# Editing a minibinder against a Yersiniaceae N-acetyltransferase

The target was an N-acetyltransferase from Yersiniaceae.

Target sequence: MSEAAVRVRRAQAEDYPQILALQHANVRDNLSPAERRQGFIVSALDNAQLTRINQALGVLVAVQDERVIGFVCLSPTHFTPRPPVVDTLLQVKNRHYFRNKPMSTQRLFLYGPVCVDHGWRGKGVLKQLYQGVQTFTRDRYDSGIAFIDNSNPHSLAAHVDGLGMTDIAGFTCNNRGYQMVAFAAG

Starting binder sequence: SYTLNRELPAYFEIEGKTRLLKAYVYARYTEDDIGRERRFPVYASYKGRLYSMRVLLRLERPR

A model of the two together, with the target as the first chain:
Amino acid sequence: MSEAAVRVRRAQAEDYPQILALQHANVRDNLSPAERRQGFIVSALDNAQLTRINQALGVLVAVQDERVIGFVCLSPTHFTPRPPVVDTLLQVKNRHYFRNKPMSTQRLFLYGPVCVDHGWRGKGVLKQLYQGVQTFTRDRYDSGIAFIDNSNPHSLAAHVDGLGMTDIAGFTCNNRGYQMVAFAAG
Amino acid sequence: SYTLNRELPAYFEIEGKTRLLKAYVYARYTEDDIGRERRFPVYASYKGRLYSMRVLLRLERPR
């Protein structure tokens, strides 16, 4: 019974309620009291956005007993609309190398957002999602890129130290600091 | 066939208390289901963890 198989697969529309529910709690827990009184959480994802991302490249889910316990979104670099930080990331990568090749010459995709159910953290779910990403992308892409807010050192450590992604460079967008990380697709 | 795809407030029993959470539902149904009530799983999160419960919903013709 312990170690029930965790599977990683492409998301289907039936999975989207669980994805949206998982993503929603992170936004609510960080609201100021004034924002909570307004009764709204500004979510970056909805069903339409998940559908567009899944169609453009993919959304992967980690599933245990038909329950979504984690997810990751994957986007082409030309996917629109996108936030200013992604535009900055794409400009900065043009000045950097990954695996001894200019990043501008590689077939790149964007990794993120990513979320793991808090009850499943520390149990290898992020690594399984990552391995699924690599399997899913290796025939069409060379490398993935992501950005991680400098205020989130746990995520940076999980991706760099835990998964072995490469910390390429720091950059700033709208007075916030980020780290660009990269990894091989397959 | 038809798709029910929306968010709704729902009461969850979590940690010994009733909590009002934003929940999400996806369901497929057919013409034969119109006017009937069916139970569906709905999903919400609390403190970063996913919860589900079942809700009785009347299925209606889409607008």

Nothing here was measured: the structures and the effects on binding are all computational predictions.

## Round 1

What valine 25 to methionine and lysine 47 to arginine produced was tighter predicted binding than in the starting binder. In its loop, Arg47 kept the lysine's backbone hydrogen bond to target His118 and also reached target Glu35, a natural partner for a long, positive side chain. Position 25, on the binder's second strand, only grazed target Pro17 before and after, although neighbouring Tyr24 gained contact with target His24. Arginine looked the likelier contributor, but the edits were not separated, and both were carried forward.

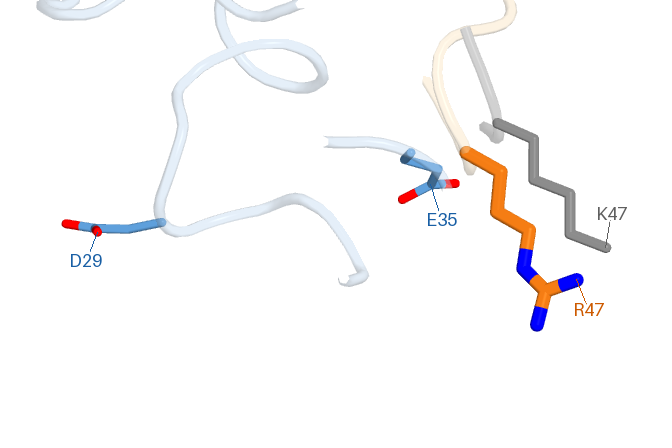
Lysine 47 to arginine beside target Asp29 and Glu35, with the old side chain gray, the new one orange and target residues blue. Each close-up shows one of several predicted models, with close polar atoms joined by dashes; only those that persist from model to model count as bonds in the text.

## Round 2

Methionine 25 to lysine with serine 52 to glutamate was predicted to be strongly affinity-reducing relative to the best design so far. Glu52, on the fourth strand, turned a glancing contact with target Arg67 into a salt bridge, while Lys25 still just brushed target Pro17. These contacts did not explain the loss, and the pair was dropped.

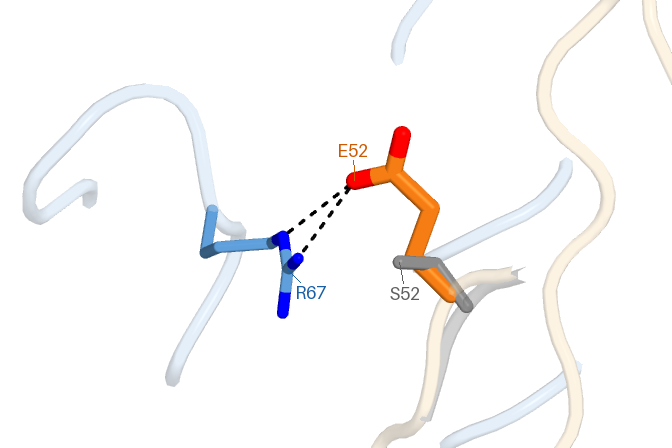
Serine 52 to glutamate, with target Arg67.

## Round 3

For this binder, asparagine 5 to serine with phenylalanine 12 to valine hindered predicted binding. Both sat on the first strand, where either residue at position 5 scarcely met target Asn47 and position 12 had no lasting target contact. The cost may have arisen within the binder's own fold, and neither edit was kept.

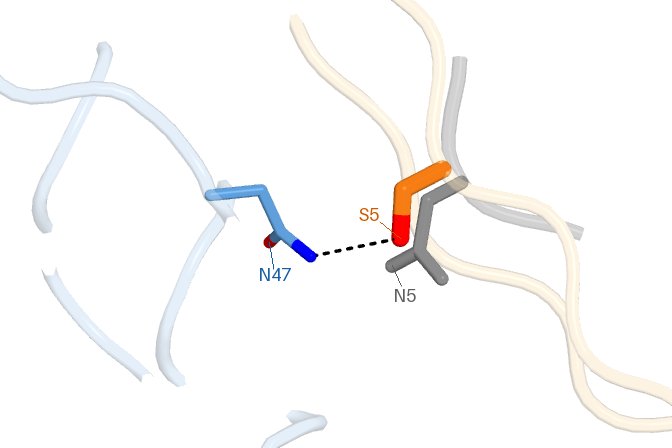
Asparagine 5 to serine, with target Asn47.

## Round 4

Tyrosine 24 to methionine and arginine 49 to histidine produced much weaker predicted binding. The tyrosine ring had covered target Pro17, Leu20, Ala21 and His24, a largely nonpolar helix face, while Arg49 on the fourth strand had rested against target His118 and Gly119. The variant could not be placed reliably on the target and was discarded. A flexible methionine may have been a poor substitute for a broad ring, though the histidine could also have contributed.

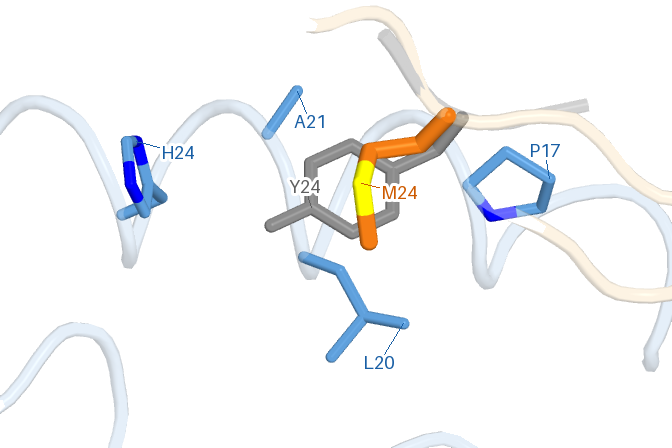
Tyrosine 24 to methionine, with target Pro17, Leu20, Ala21 and His24.

## Round 5

Glutamate 37 to proline with serine 45 to glycine was computed to be affinity-enhancing. Ser45, on the third strand, had hydrogen-bonded to the backbone of target Ala21 and Ala25, which glycine only skimmed. In exchange, the backbone of binder Gly48 gained hydrogen bonds to target Ala25 and Asn26. Binder Leu50 shifted its packing from target Leu22 to Ala21, and binder Tyr24 lost target His24.

Removing the serine side chain may have let the adjoining loop settle against the target. Loop position 37 made no steady contact in either form, although proline could have stiffened the binder. Both edits joined the best design so far.

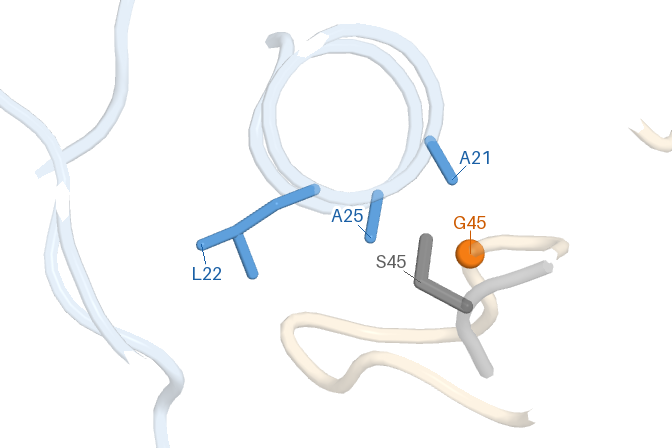
Serine 45 to glycine, with target Ala21, Leu22 and Ala25.

## Round 6

Tyrosine 24 to tryptophan with proline 41 to arginine greatly hindered modelled binding. Tyr24 had lain against target Pro17, Leu20 and Ala21, whereas Pro41, on the third strand, had no regular target partner. With no trustworthy pose for the variant, trouble fitting the larger ring could not be distinguished from a structural cost of replacing the proline. The pair was set aside.

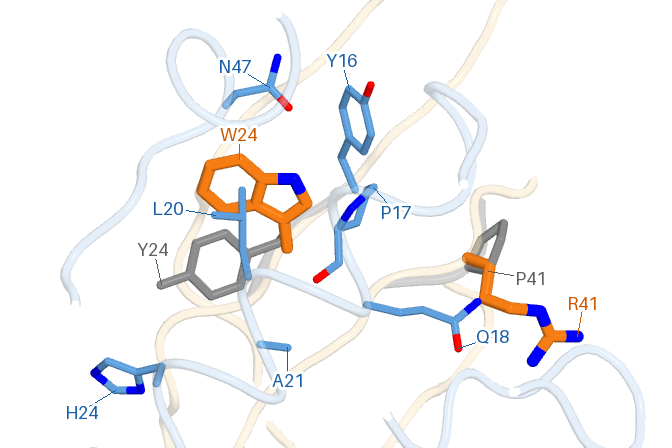
Tyrosine 24 to tryptophan and proline 41 to arginine, laid onto the earlier design's pose near target Pro17, Leu20, Ala21 and His24.

## Round 7

Asparagine 5 to serine, methionine 25 to valine, tyrosine 26 to serine and glycine 45 to phenylalanine together gave far weaker predicted binding. Binder Tyr26, on the second strand, had covered target Ala13, Glu14 and Pro17, and binder Asn5 had leaned on target Asn47. No convincing complex emerged, and nothing was kept. Plausibly, serine removed useful surface at position 26 while phenylalanine crowded the target helix at position 45.

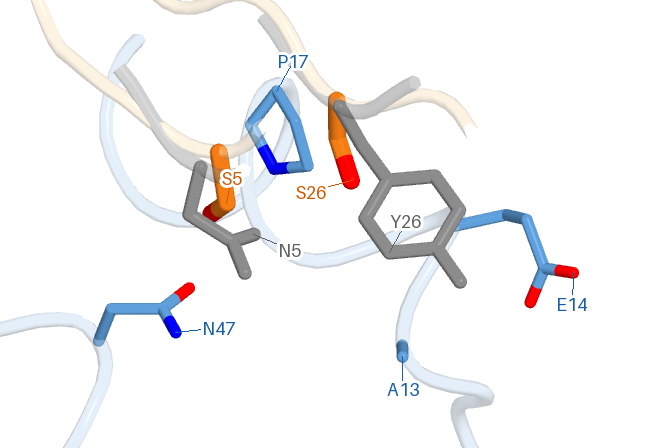
Tyrosine 26 to serine and asparagine 5 to serine, laid onto the earlier design's pose beside target Ala13, Glu14, Pro17 and Asn47.

## Round 8

Lysine 22 to leucine with arginine 28 to lysine came out roughly affinity-neutral in the prediction. On the second strand, position 22 lost its faint contact with target His24, and Arg28's salt bridge to target Glu14 dwindled to a light touch from lysine. That bridge therefore seemed dispensable, at least with a positive charge retained. The best design so far stayed unchanged.

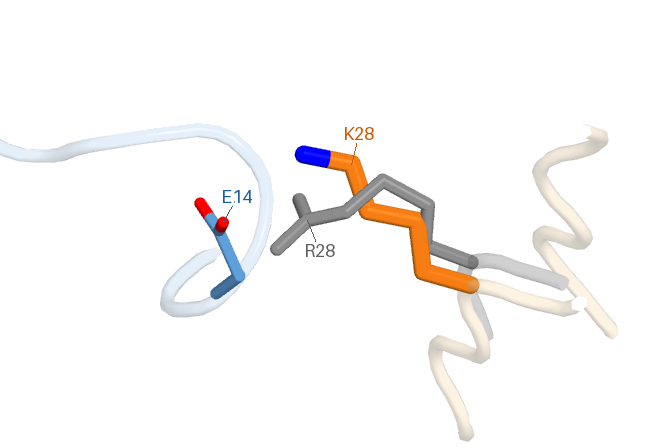
Arginine 28 to lysine, with target Glu14.

## Round 9

For this binder, glycine 45 to valine with arginine 47 to valine severely hindered predicted binding. Arg47 had formed a salt bridge with target Glu35, which valine cannot do, and a branched side chain at position 45 may have pushed against target Ala21 and Ala25. Both explanations remained inferences, since the variant had no dependable pose. It was not retained.

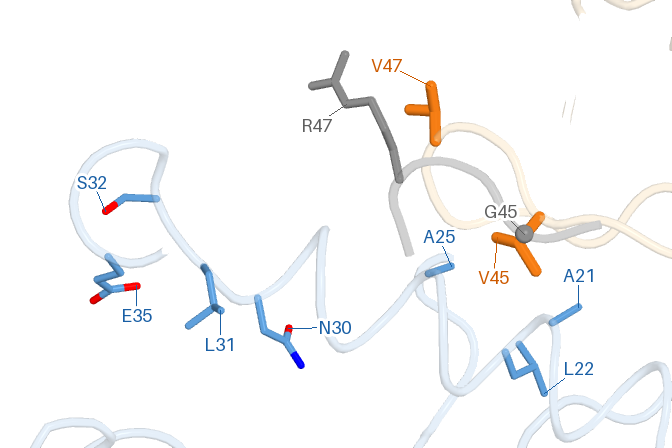
Arginine 47 to valine and glycine 45 to valine, with target residues including Ala21, Ala25 and Glu35.

## Round 10

What tyrosine 24 to phenylalanine, arginine 28 to glutamine, tyrosine 43 to methionine and arginine 47 to asparagine produced was much weaker computed binding. The set removed the charges that had paired with target Glu14 and Glu35, the hydroxyl of binder Tyr24, and the third-strand ring that had rested on target Pro17 and Gln18. The variant's placement was uncertain, no single edit could be blamed, and all were dropped.

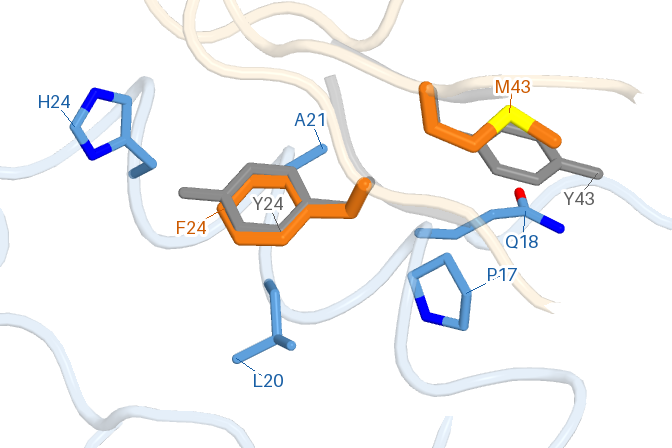
Tyrosine 24 to phenylalanine and tyrosine 43 to methionine, with target Pro17, Gln18, Leu20, Ala21 and His24.

## Round 11

Lysine 22 to glutamate, methionine 25 to valine, tyrosine 26 to serine and arginine 47 to lysine were together predicted to be sharply affinity-reducing. Ser26 held on to target Pro17 but no longer reached Ala13 or Glu14. Lys47 stayed against target Glu35 without the salt bridge, and Glu22 lost a marginal contact with target His24. The thinner contacts at positions 26 and 47 offered the likeliest explanation, and the set was discarded.

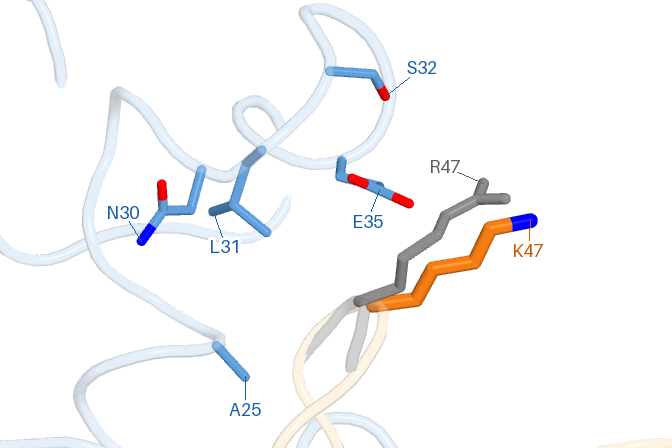
Arginine 47 to lysine, with target Ala25, Asn30, Leu31, Ser32 and Glu35.

## Round 12

Tyrosine 43 to valine with arginine 47 to tyrosine badly hindered modelled binding. Both new residues found extra partners on the target: Val43 added Ala21, and Tyr47 added Leu31 and Ser32. However, the salt bridge to target Glu35 disappeared, as did the hydrogen bond from binder Gly48 to target Asn26. The wider packing apparently did not repay those polar losses or the missing ring at position 43, and neither edit was kept.

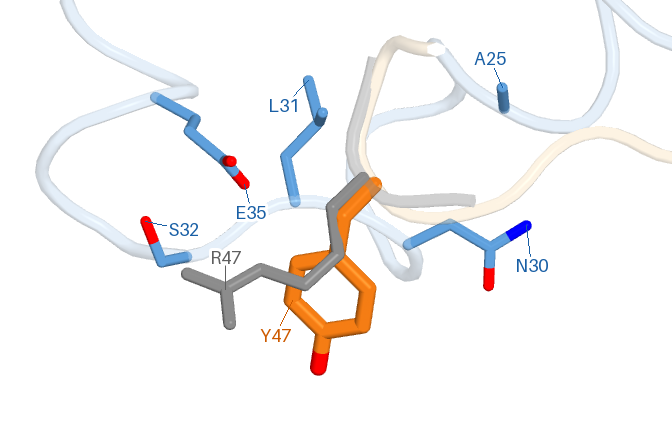
Arginine 47 to tyrosine, with target residues including Leu31, Ser32 and Glu35.

## Round 13

Tyrosine 26 to lysine and arginine 47 to histidine left predicted binding essentially unaltered. Lys26 spanned target Ala13, Glu14 and Pro17 as tyrosine had, suggesting that reach mattered more there than aromaticity. His47 remained against target Glu35 and replaced the salt bridge with a hydrogen bond. The pair was tolerated but not carried forward.

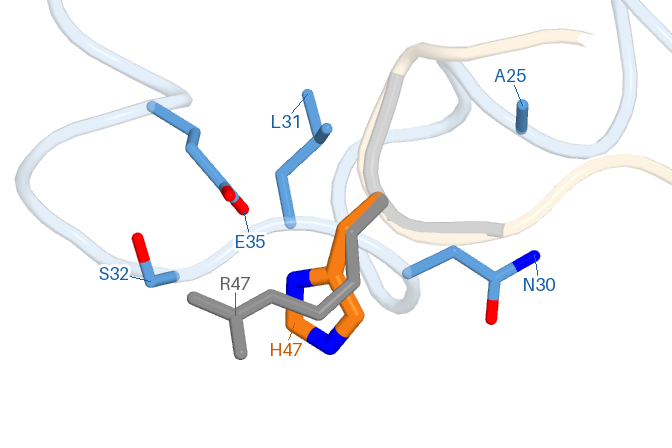
Arginine 47 to histidine, with target Ala25, Asn30, Leu31, Ser32 and Glu35.

## Round 14

Tyrosine 26 to leucine, tyrosine 43 to lysine, glycine 48 to histidine and arginine 49 to threonine were computed to be strongly affinity-reducing as a set. The backbone of Gly48 had hydrogen-bonded to target Ala25, Asn26 and His118, with binder Arg49 lying against target Asp117 and His118. Glycine allows backbone angles that other residues resist, so histidine may have distorted this loop. Both edited tyrosines had also been packing residues, however, and without a reliable pose the cause stayed open. None of the edits was retained.

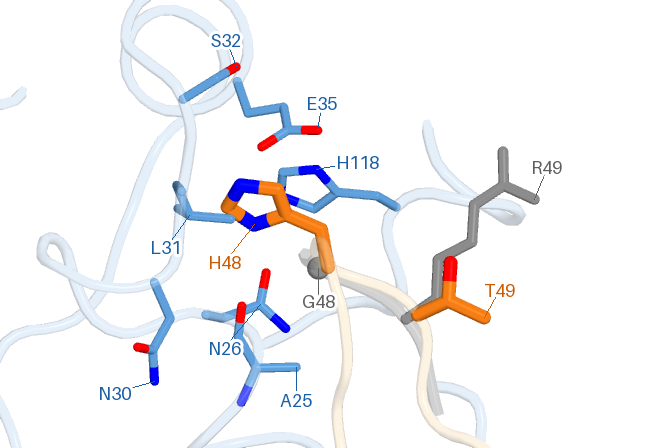
Glycine 48 to histidine and arginine 49 to threonine, laid onto the earlier design's pose near target Ala25, Asn26 and His118.

## Round 15

For this binder, glycine 48 to serine with leucine 50 to asparagine greatly hindered predicted binding. Ser48 preserved the backbone bonds to target Ala25 and His118 but lost the one to Asn26. On the fourth strand, Leu50 had packed against target Gln18, Ala21 and Arg67, with its backbone bonded to Arg67 and Asp117. Asn50 gave up those bonds for others to the backbone of target Gln18 and Leu22. Setting a polar amide against target Ala21 and Leu22 may have cost more in lost hydration than it returned. Both edits were dropped.

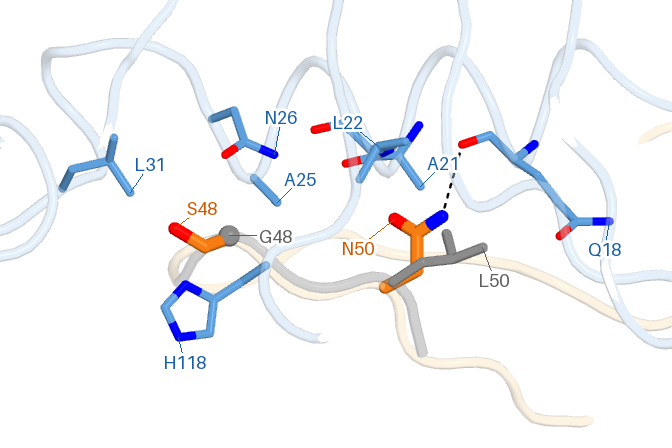
Leucine 50 to asparagine and glycine 48 to serine, with target residues including Gln18, Leu22, Asn26 and His118.

## Round 16

Arginine 6 to alanine, glutamate 13 to aspartate, tyrosine 24 to tryptophan and leucine 50 to methionine produced tighter predicted binding. The larger ring of Trp24 covered target Pro17, Leu20 and Ala21 and recovered His24. Flexible, nonpolar Met50 lay against target Gln18, Ala21 and Leu22, releasing Arg67 but keeping the backbone bond to Asp117. The edited first-strand positions had no steady target contact.

Fuller coverage of the helix was a reasonable explanation, though no edit was isolated, and all four were carried forward. The loss in round 6 thus probably reflected arginine at position 41, or tryptophan's dependence on the accompanying edits.

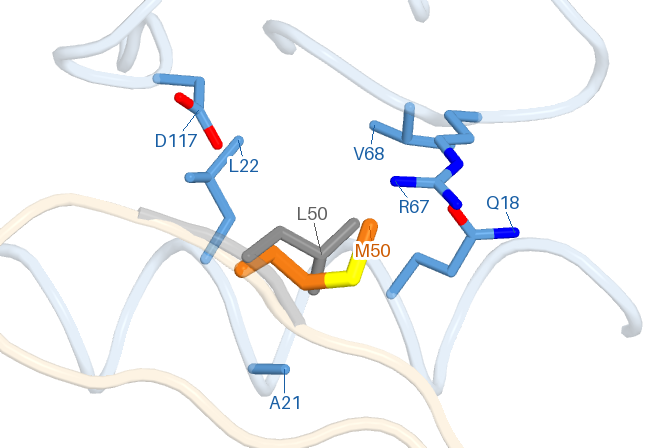
Leucine 50 to methionine, with target Gln18, Ala21, Leu22, Arg67, Val68 and Asp117.

## Round 17

Tryptophan 24 to methionine with alanine 44 to leucine was predicted to be heavily affinity-reducing. Met24 retained target Pro17 and Leu20 but lost Ala21 and His24, while position 44, on the third strand, hardly met target Ala21 in either form. As in round 4, the result suggested a need for a broad ring at position 24, although leucine might also have disturbed the binder's fold. The pair was discarded.

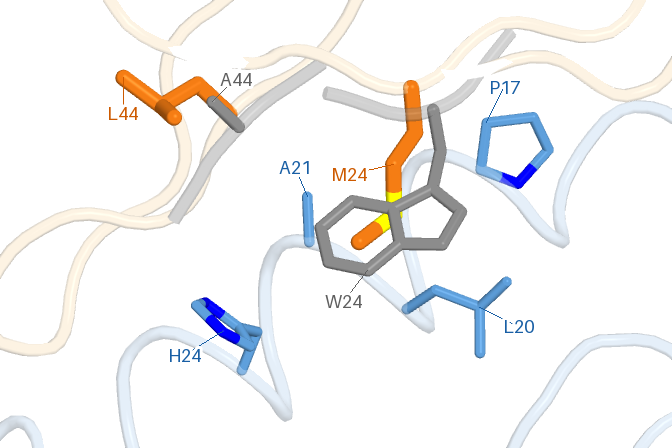
Tryptophan 24 to methionine and alanine 44 to leucine, with target Pro17, Leu20, Ala21 and His24.

## The final design and the target's preferences

The best design overall came from round 16 and also carried the edits of rounds 1 and 5. Its predicted binding was far better than that of the starting design, and its interface was modelled with confidence.

Final binder sequence: SYTLNAELPAYFDIEGKTRLLKAWMYARYTEDDIGRPRRFPVYAGYRGRMYSMRVLLRLERPR

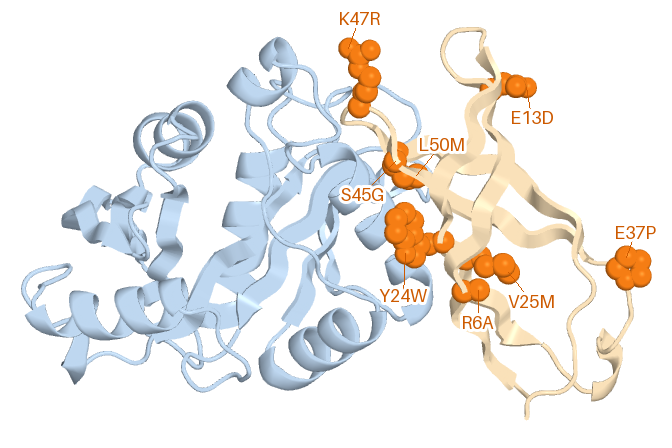
The whole final complex, with the target pale blue, the binder pale orange and side chains that differ from the start as orange spheres.

The predictions favored broad coverage of the target's helical surface from Ala13 to His24. On the binder, that meant a large aromatic at position 24 and a nonpolar side chain at 50, with tryptophan and methionine in the best combination. Position 26 appeared to need length, supplied by tyrosine or lysine. Tyrosine remained the choice at 43, though it was only ever replaced alongside other edits.

Around the binder's loop, the predictions favored glycine at 45 and 48, with the latter's backbone bonded to target Ala25, Asn26 and His118. Position 47 did best with a salt bridge or hydrogen bond to target Glu35, from arginine or histidine. Binder Arg49 paired with target Asp117 in the final model, and binder Asn5 hydrogen-bonded to target Asn47, while the bridge from binder Arg28 to target Glu14 seemed less important.

The disfavored variants included those with methionine at 24, serine at 26, bulk at 45, any tested replacement for glycine at 48, or asparagine at 50. Because edits always came in groups, these were patterns rather than isolated effects. An added salt bridge or extra packing partners did not by themselves ensure better predicted binding.